The target was a CheW-like domain-containing protein from Desulfuromonas sp.

Target sequence: MTAKVALLNFGGRDYSLPVDGIRHILQEPELFPLAGLCKGLAGVFLFSGEIVPMVSGDILADGETGGCGKNSYTIVYQSDYGSIGLPIEAAVRIVESQDGSFREATAEDESAVVSHFFQYREHNYPVLDIEKLLTLLSI

Starting nanobody binder, numbered sequentially along the chain: EVQLVESGGGLVQPGGSLRLSCAASGGIYILDFMGWFRQAPGKEREFVAAIYRRGGSTAYADSVKGRFTISADNSKNTAYLQMNSLKPEDTAVYYCAKTRPRGPDDWGQGTLVTVSS

The predicted pose of the binder on its target:
């Protein structure tokens, strides 16, 4: 059970993300681009002796800019399949999960990477499902 | 939990070749990268090369492009670094790294490559 939720902007859209999976927030890590690949991944960087793939900020966009080089920060997020880097806008806000509520997505609002929503105050934040995001990369 | 064993270092003359190996324990994951970093005396550890093991995409530092080739044998859970046209500035301890499941950060011992006349 996650006690805290991060509210963030990824790919130009607001999401929520359980804080339990956040290892660090880095500023402008050195990125090494992958040869012949720009779909879904922007490259790799080193964090604490581990090679971490950076997800492209435009992976979920339908033509919008993903913020390569414009994003101030990268979340290093732990998953069962290793860590990934999520490029984000600077405005990460941490809130208590008890101050909002979770619901499952309906057939009308679920997506490839969203199966739950975090309702906080007057806003409904899709929960970014990291395992589904990794599946979407199809590498 | 995940263990990495580097091998293949040694002494070689400029223009020579070496092949490094990195054997990993554990499984191969959806986003599974392996690669090498190196550290020369008195310098920070720097990136050399990485490979995405399932898709074969690669990345190289500019200083080694065209001379080094990274590859993987997934049946042996092993990555290789073929180093050709070696120069004295390639002298370093080479460390293998991998995308890992959650766990403690643990660099291996590395393998020493010395390029000298």
């Amino acid at each position: 059970m996650t006690a805290k939720v991060a509210l963030l902007n990824f790919g130009g859209r607001d999401y929520s993300l359980p804080v339990d999976g956040i290892r660090h927030i880095l500023q402008e890590p050195e990125l090494f681009p992958l040869a012949g690949l720009c779909k879904g991944l922007a490259g790799v960087f080193l964090f604490s002796g581990e090679i971490v793939p950076m997800v492209s900020g435009d992976i979920l966009a339908d033509g919008e800019t993903g913020g390569c080089g414009k994003n101030s920060y990268t979340i290093v997020y732990q998953s069962d399949y290793g860590s990934i880097g999520l490029p984000i806008e600077a405005a990460v806000r941490i809130v208590e999960s008890q101050d909002g509520s979770f619901r499952e997505a309906t057939a009308e609002d679920e997506s490839a990477v969203v199966s739950h929503f975090f309702q906080y105050r007057e806003h409904n934040y899709p929960v970014l499902d990291i395992e589904k995001l990794l599946t979407l990369l199809s590498i | 939990e995940v263990q990495l064993v580097e091998s293949g270092g040694g002494l070689v003359q400029p223009g020579g070749s070496l092949r490094l190996s990195c054997a990993a324990s554990g499984g191969i994951y959806i986003l599974d990268f392996m690669g090498w970093f190196r550290q020369a005396p008195g310098k920070e550890r720097e990136f050399v090369a990485a490979i995405y093991r399932r898709g074969g995409s690669t990345a190289y530092a500019d200083s080694v492009k065209g001379r080094f080739t990274i590859s993987a044998d997934n049946s042996k859970n092993t990555a290789y670094l073929q180093m050709n046209s070696l120069k004295p500035e390639d002298t370093a301890v080479y460390y293998c790294a991998k995308t890992r499941p959650r766990g403690p950060d643990d660099w291996g011992q590395g393998t020493l490559v010395t390029v000298s006349s």

All structures and effects on binding described here came from computation rather than experiment.

The first candidate combined A59S in CDR2 with R102E in CDR3. Binder A59 had rested against target L34, and binder R102 against target Q78. Predicted affinity was essentially unchanged, and the starting sequence remained the working design. The serine kept the contact with target L34 and hydrogen-bonded to the backbone of P33, while the glutamate only grazed target E50. Contacts with target L137 and I139 were lost elsewhere, so gains and losses may have cancelled.

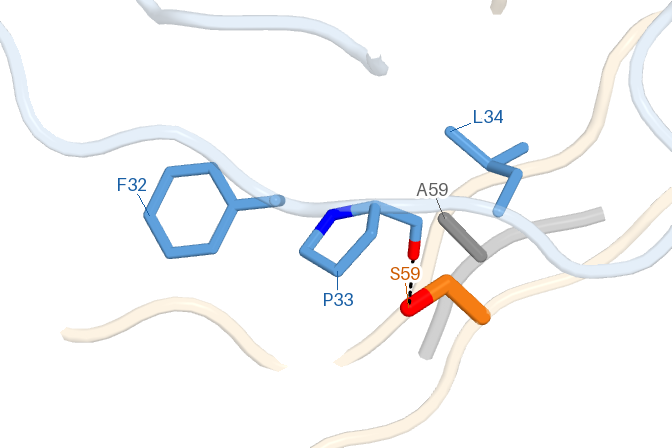
A59S is shown with the old side chain in gray, the new one in orange, and target F32, P33 and L34 in blue. Only one of the repeated predictions is pictured each time, with dashes for its possible hydrogen bonds; only those that persist from model to model count as bonds in the text.

R100K replaced a CDR3 arginine that lay at the fringe of the interface, near target S48, G49, E50, G82 and S83. The candidate scored level with the working design and was not kept. The lysine was similarly peripheral, although binder R102 gained a salt bridge with target D80. Exchanging one positive side chain for another probably mattered little at so loose a contact.

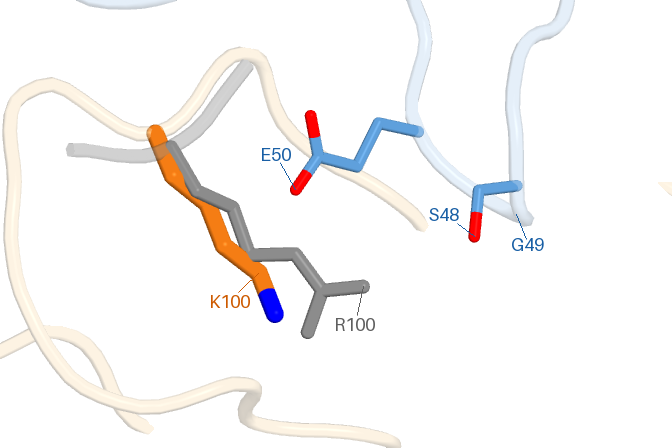
R100K is shown beside target S48, G49 and E50.

In CDR2, S57Y enlarged a serine that had only brushed target L34, A35 and L37. The mutation was predicted to be tolerated, without benefit, and was set aside. The tyrosine lay against target G36 and L37, but covering more of this loop apparently added little.

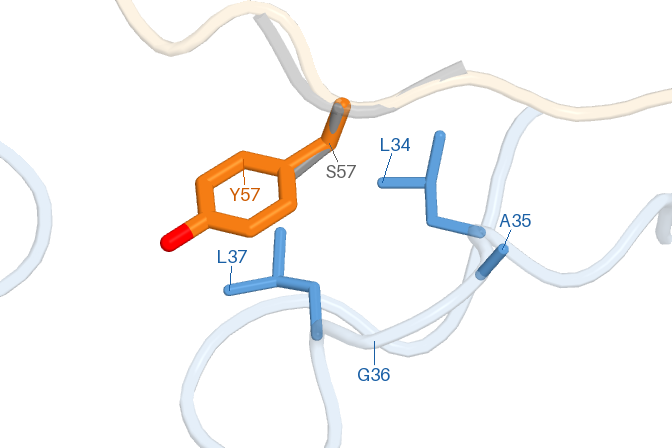
S57Y is shown along the target loop from L34 to L37.

T99L changed a CDR3 threonine that hydrogen-bonded to the backbone of I51, in a target strand. Predicted affinity fell, and the threonine was retained. Leucine reached target P53 but had no hydroxyl with which to make the bond, and contacts with target L137 and I139 also disappeared. In this pose, the polar link to the strand seemed to be worth more than added hydrophobic bulk.

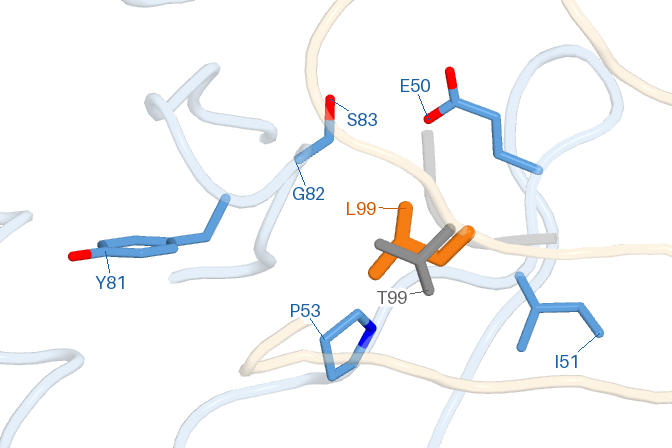
T99L is shown among target E50, I51, P53, Y81, G82 and S83.

The next candidate paired Y52T in CDR2 with P101L in CDR3. The tyrosine had leaned on target I139, whereas the proline made only glancing contact with target Q78, D80 and G82. The pair scored far below the working design and was discarded. No reliable binding pose emerged, so new contacts could not be assigned. Loss of the aromatic ring or of the proline's constraint on its loop could have been responsible.

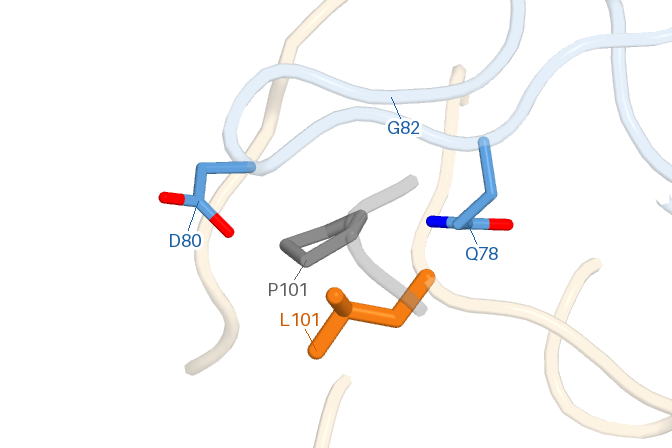
P101L is shown near target Q78, D80 and G82, with the variant laid onto the earlier design's pose.

F33M altered a CDR1 phenylalanine seated in a hydrophobic patch formed by target L34, L41, V44, I51 and P53. Predicted affinity held steady, and the working design stayed as it was. Methionine still contacted target L34, V44 and P53, while binder Y52 moved from target I139 to L41. A flexible nonpolar side chain thus appeared able to stand in for the ring.

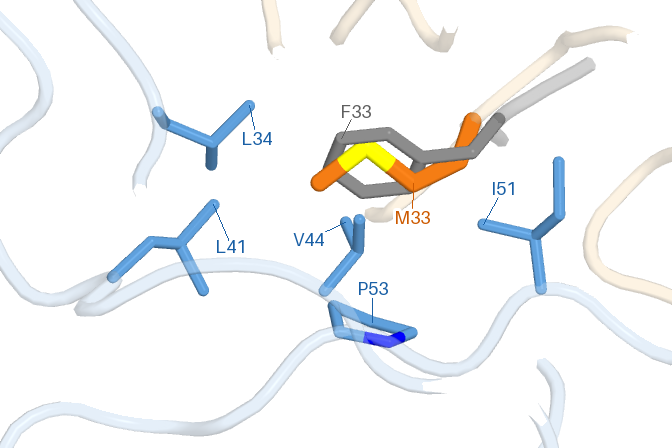
F33M is shown with target L34, L41, V44, I51 and P53.

P101L was then combined with its CDR3 neighbour R102V. The proline had skirted target Q78, D80 and G82, and the arginine had lain against Q78. Together the mutations were predicted to be tolerated, though neither was adopted. The leucine met target Y81, and the valine made no persistent contact. This pointed to Y52T as the likelier cause of the large loss with Y52T and P101L, although it was not tested alone.

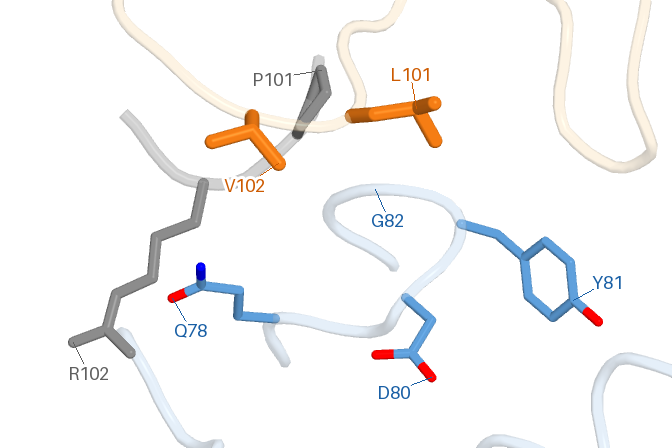
P101L and R102V are shown with target Q78, D80, Y81 and G82.

F33D and Y52A replaced aromatic residues in CDR1 and CDR2. The phenylalanine had covered target L34, L41, V44, I51 and P53, and the tyrosine had touched target I139. The combination was predicted to be severely damaging and was dropped. The binder could not be placed with confidence. Burying a charged aspartate among hydrophobic residues would probably be costly, but that effect could not be separated from removal of the tyrosine ring.

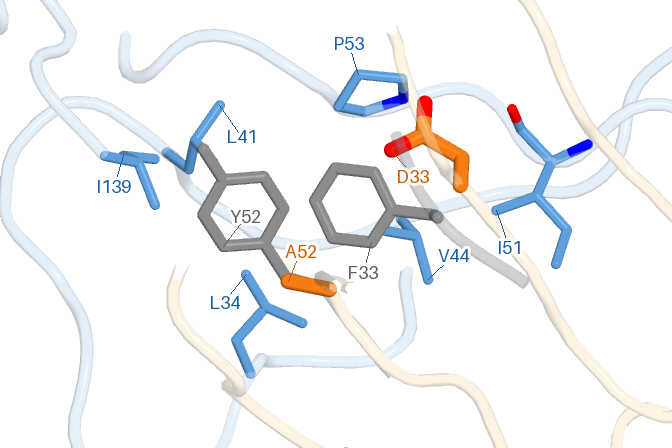
F33D and Y52A are overlaid on the earlier design's pose, with target L34, L41, V44, I51, P53 and I139.

R54P introduced a proline into CDR2, where the arginine had scarcely reached target I139. Predicted affinity rose sharply, and this candidate became the working design. The proline itself had no lasting contact with the target, but binder I30 gained target T135 and L137, and binder Y52 exchanged target I139 for L41. Meanwhile, binder A97 lost its contact with target I51, and binder T99 its hydrogen bond there. These contacts did not readily explain so large a gain. Because proline restricts the backbone, it may have held CDR2 in a shape that seated the binder better.

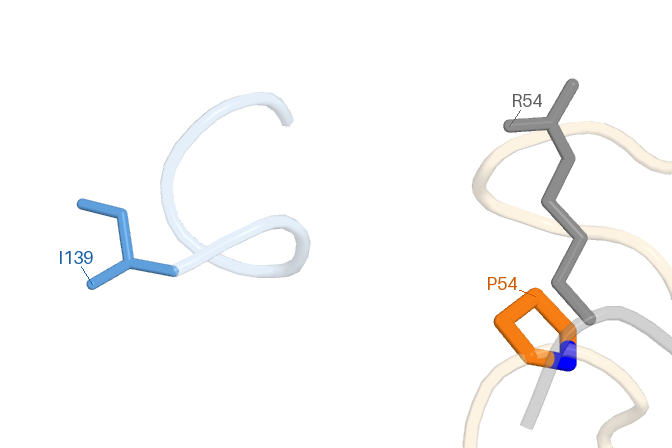
R54P is shown with target I139.

On this background, T58R in CDR2 was combined with P101G in CDR3. Both original residues made backbone-to-backbone hydrogen bonds, the threonine with target A35 and the proline with target G82, and the proline also lay against target Y81. The pair was predicted to impair binding and was not kept. The pose shifted, leaving the arginine barely in reach of target L34 and A35, and the glycine backbone bonded to target E50. Binder K98 gained a backbone bond with target I51, but binder I30 lost target T135 and L137. Loss of the original bonds, perhaps with a more flexible CDR3, was a plausible cause.

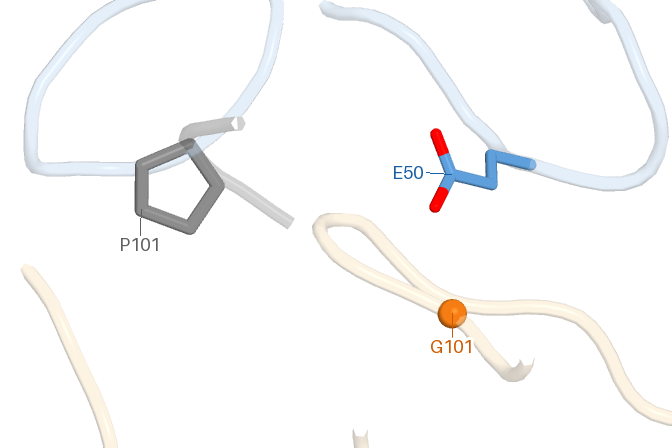
P101G is shown near target E50, with the old binder laid onto the new pose.

Another candidate joined T58G in CDR2 with D105N in CDR3. The threonine formed the backbone bond with target A35, while the aspartate bonded to the backbone of target I51 and sat against the similarly charged target E50. Predicted affinity was higher, and both mutations entered the working design. Glycine preserved the bond to target A35, and asparagine preserved the aspartate's contacts without its negative charge. Binder Y52 also gained target L34, while binder S57 lost target C38. Relief of charge repulsion was a likely contributor, although neither mutation was isolated.

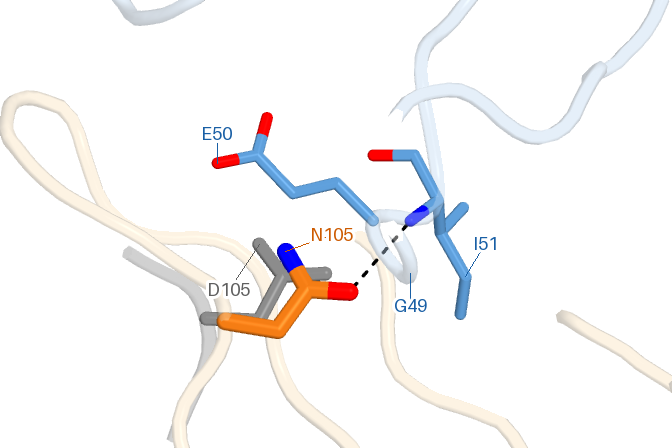
D105N is shown beside target G49, E50 and I51.

A59W placed a tryptophan in CDR2 where alanine had nestled against target F32 and L34. Predicted affinity was much lower, so the alanine stayed. The tryptophan touched more of the target, spanning F32, P33, L34 and V44. However, binder Y52 and S57 both lost target L34, and binder G58 lost its backbone bond with target A35. The bulky ring probably wedged CDR2 away from the target loop.

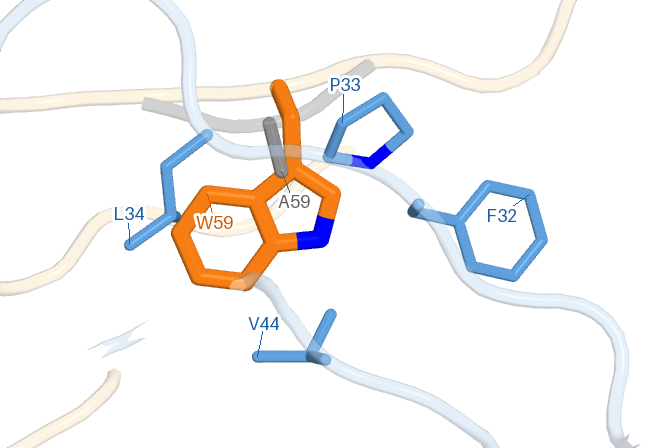
A59W is shown with target F32, P33, L34 and V44.

P104A replaced a CDR3 proline in marginal contact with target E50. It made no appreciable difference to predicted binding and was not carried forward. The alanine was just as marginal, suggesting that the interface depended little on this side chain.

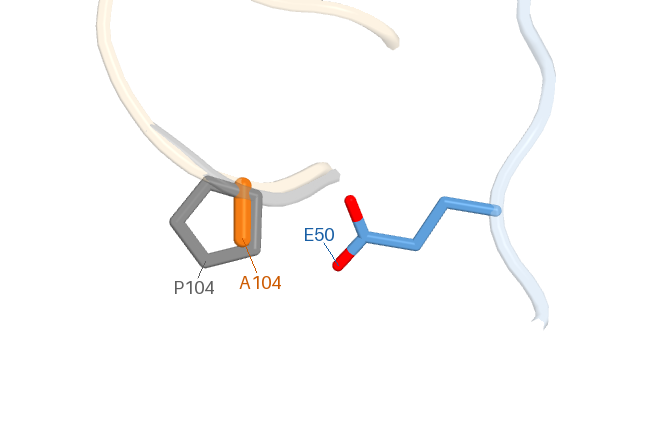
P104A is shown near target E50.

Y52E changed the CDR2 tyrosine, which by now rested on target L34, C38 and L41. The candidate scored below the working design and was rejected. Glutamate only skimmed target L34 and L41, and binder S57 lost a hydrogen bond to the backbone of target A35. A smaller, charged side chain appeared poorly suited to this nonpolar surface.

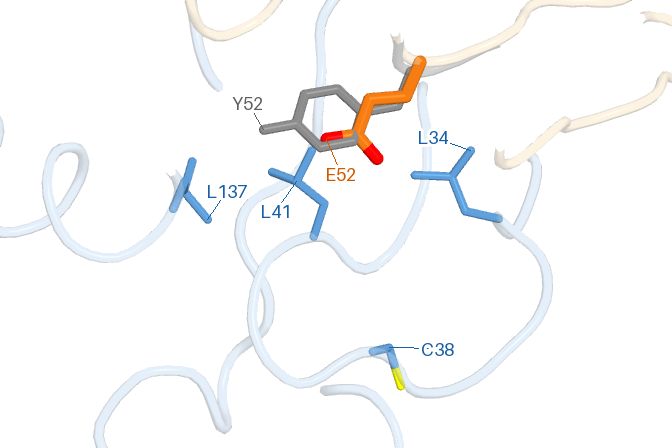
Y52E is shown with target L34, C38, L41 and L137.

T99L was tried again in CDR3, where the threonine now touched target I51 without hydrogen-bonding to it. This time the mutation was predicted to be tolerated, though it was not adopted. Leucine again reached target P53, and binder L31 traded target L137 for G82. Binder F47 gained target I51, while binder D62 came near the like-charged target E30. The contrast with the earlier result probably arose because the threonine no longer had a bond to lose, and binder N105 was bonded to that strand.

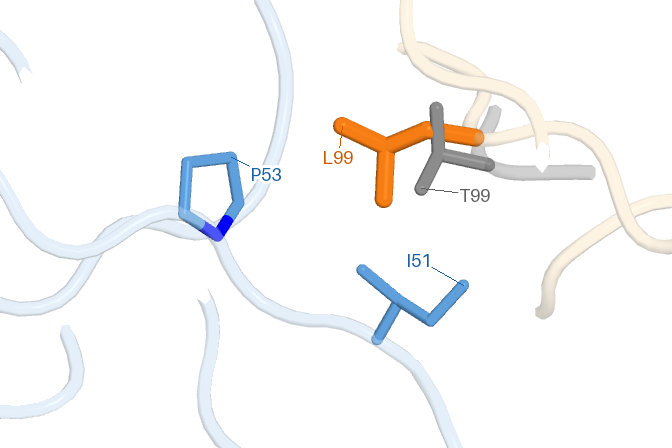
T99L is shown with target I51 and P53.

F33G removed the CDR1 side chain that lay across target L34, L41, V44 and P53. Predicted affinity fell steeply, and the phenylalanine was retained. Glycine made no stable contact, and the binder adopted a different pose. Given that methionine had been tolerated, the result suggested that nonpolar bulk here anchored the binder's orientation.

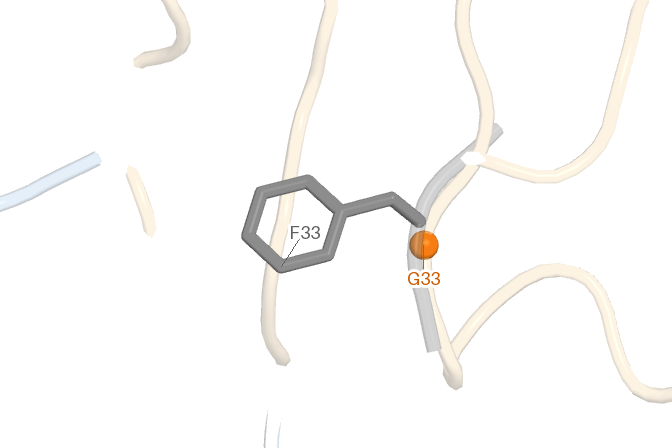
F33G is shown with the old binder laid onto the new pose and no target residue close enough to be drawn.

L31Y and F33I were introduced together in CDR1. The leucine had contacted target L41, Y81, L134 and L137, and the phenylalanine target L34, L41, V44 and P53. The candidate scored on a par with the working design, which was left unchanged. The tyrosine kept target Y81, L134 and L137 and added a hydrogen bond to the L134 backbone, while the isoleucine covered target V44, I51 and P53. Binder P101 lost target Y81, but both replacements apparently supplied enough hydrophobic surface to maintain the interface.

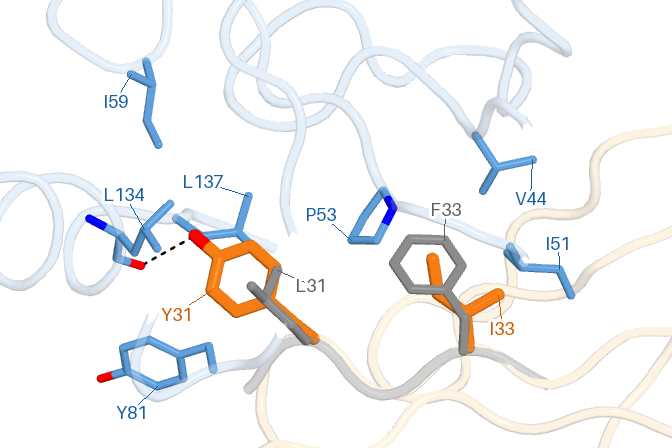
L31Y and F33I are shown with target residues including V44, I51, P53, Y81, L134 and L137.

Y52W put a larger ring at the CDR2 position facing target L34, C38 and L41. Predicted affinity neither rose nor fell appreciably, and the tyrosine was kept. Tryptophan engaged the same target residues, suggesting that either aromatic ring covered the patch adequately.

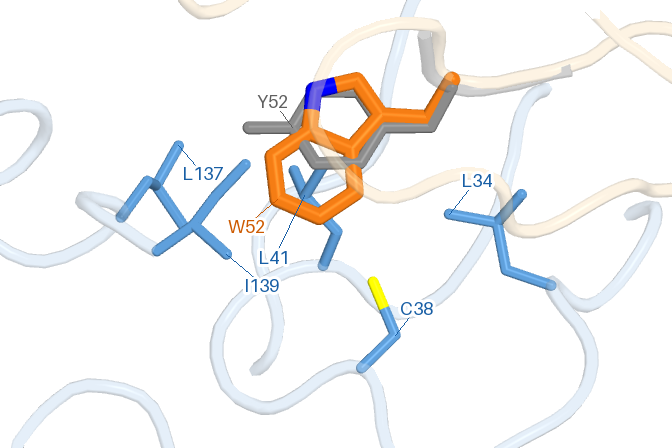
Y52W is shown with target L34, C38, L41, L137 and I139.

The best design overall carried R54P, T58G and D105N. Its predicted affinity was far higher than that of the starting nanobody, and its interface was modelled with confidence.

Final sequence: EVQLVESGGGLVQPGGSLRLSCAASGGIYILDFMGWFRQAPGKEREFVAAIYRPGGSGAYADSVKGRFTISADNSKNTAYLQMNSLKPEDTAVYYCAKTRPRGPNDWGQGTLVTVSS

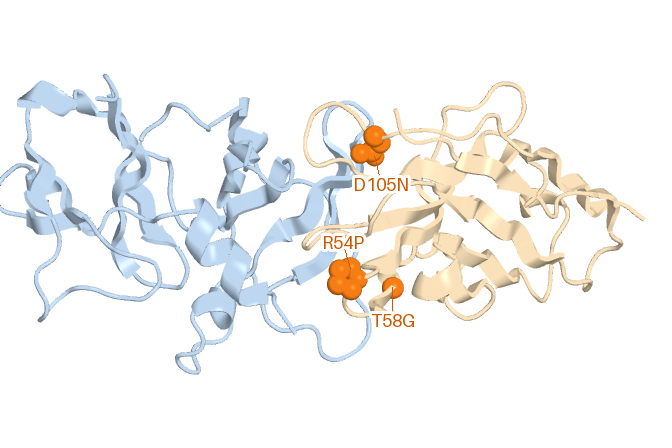
The whole final complex is shown with the target in pale blue, the binder in pale orange, and the side chains that differ from the start as orange spheres.

Taken together, the predictions favored a binder that covered the target's hydrophobic surface and hydrogen-bonded to the adjoining backbone. Binder position 33 needed a substantial nonpolar side chain over target V44 and P53, with phenylalanine, methionine and, alongside L31Y, isoleucine all serving. Position 52 favored an aromatic ring against target L34, C38 and L41. Binder Y29, I30 and L31 gathered around target Y81, the latter two also reaching the helix at L137. Framework F37 and F47, which were never varied, together covered target F32, V44, L46 and I51.

In CDR2, the predictions favored proline at 54, probably for loop shape, and a small residue at 59 that let the backbone at 58 bond to target A35. In CDR3, the preferred arrangement had binder P101 bonded to the backbone of target G82, and a neutral asparagine at 105 bonded to target I51 beside E50, although that asparagine was tested only with glycine at 58. The changes to avoid were removing the side chain at 33, placing negative charge against the hydrophobic patches, crowding position 59, and giving up hydrogen bonds to the target backbone in exchange for bulk.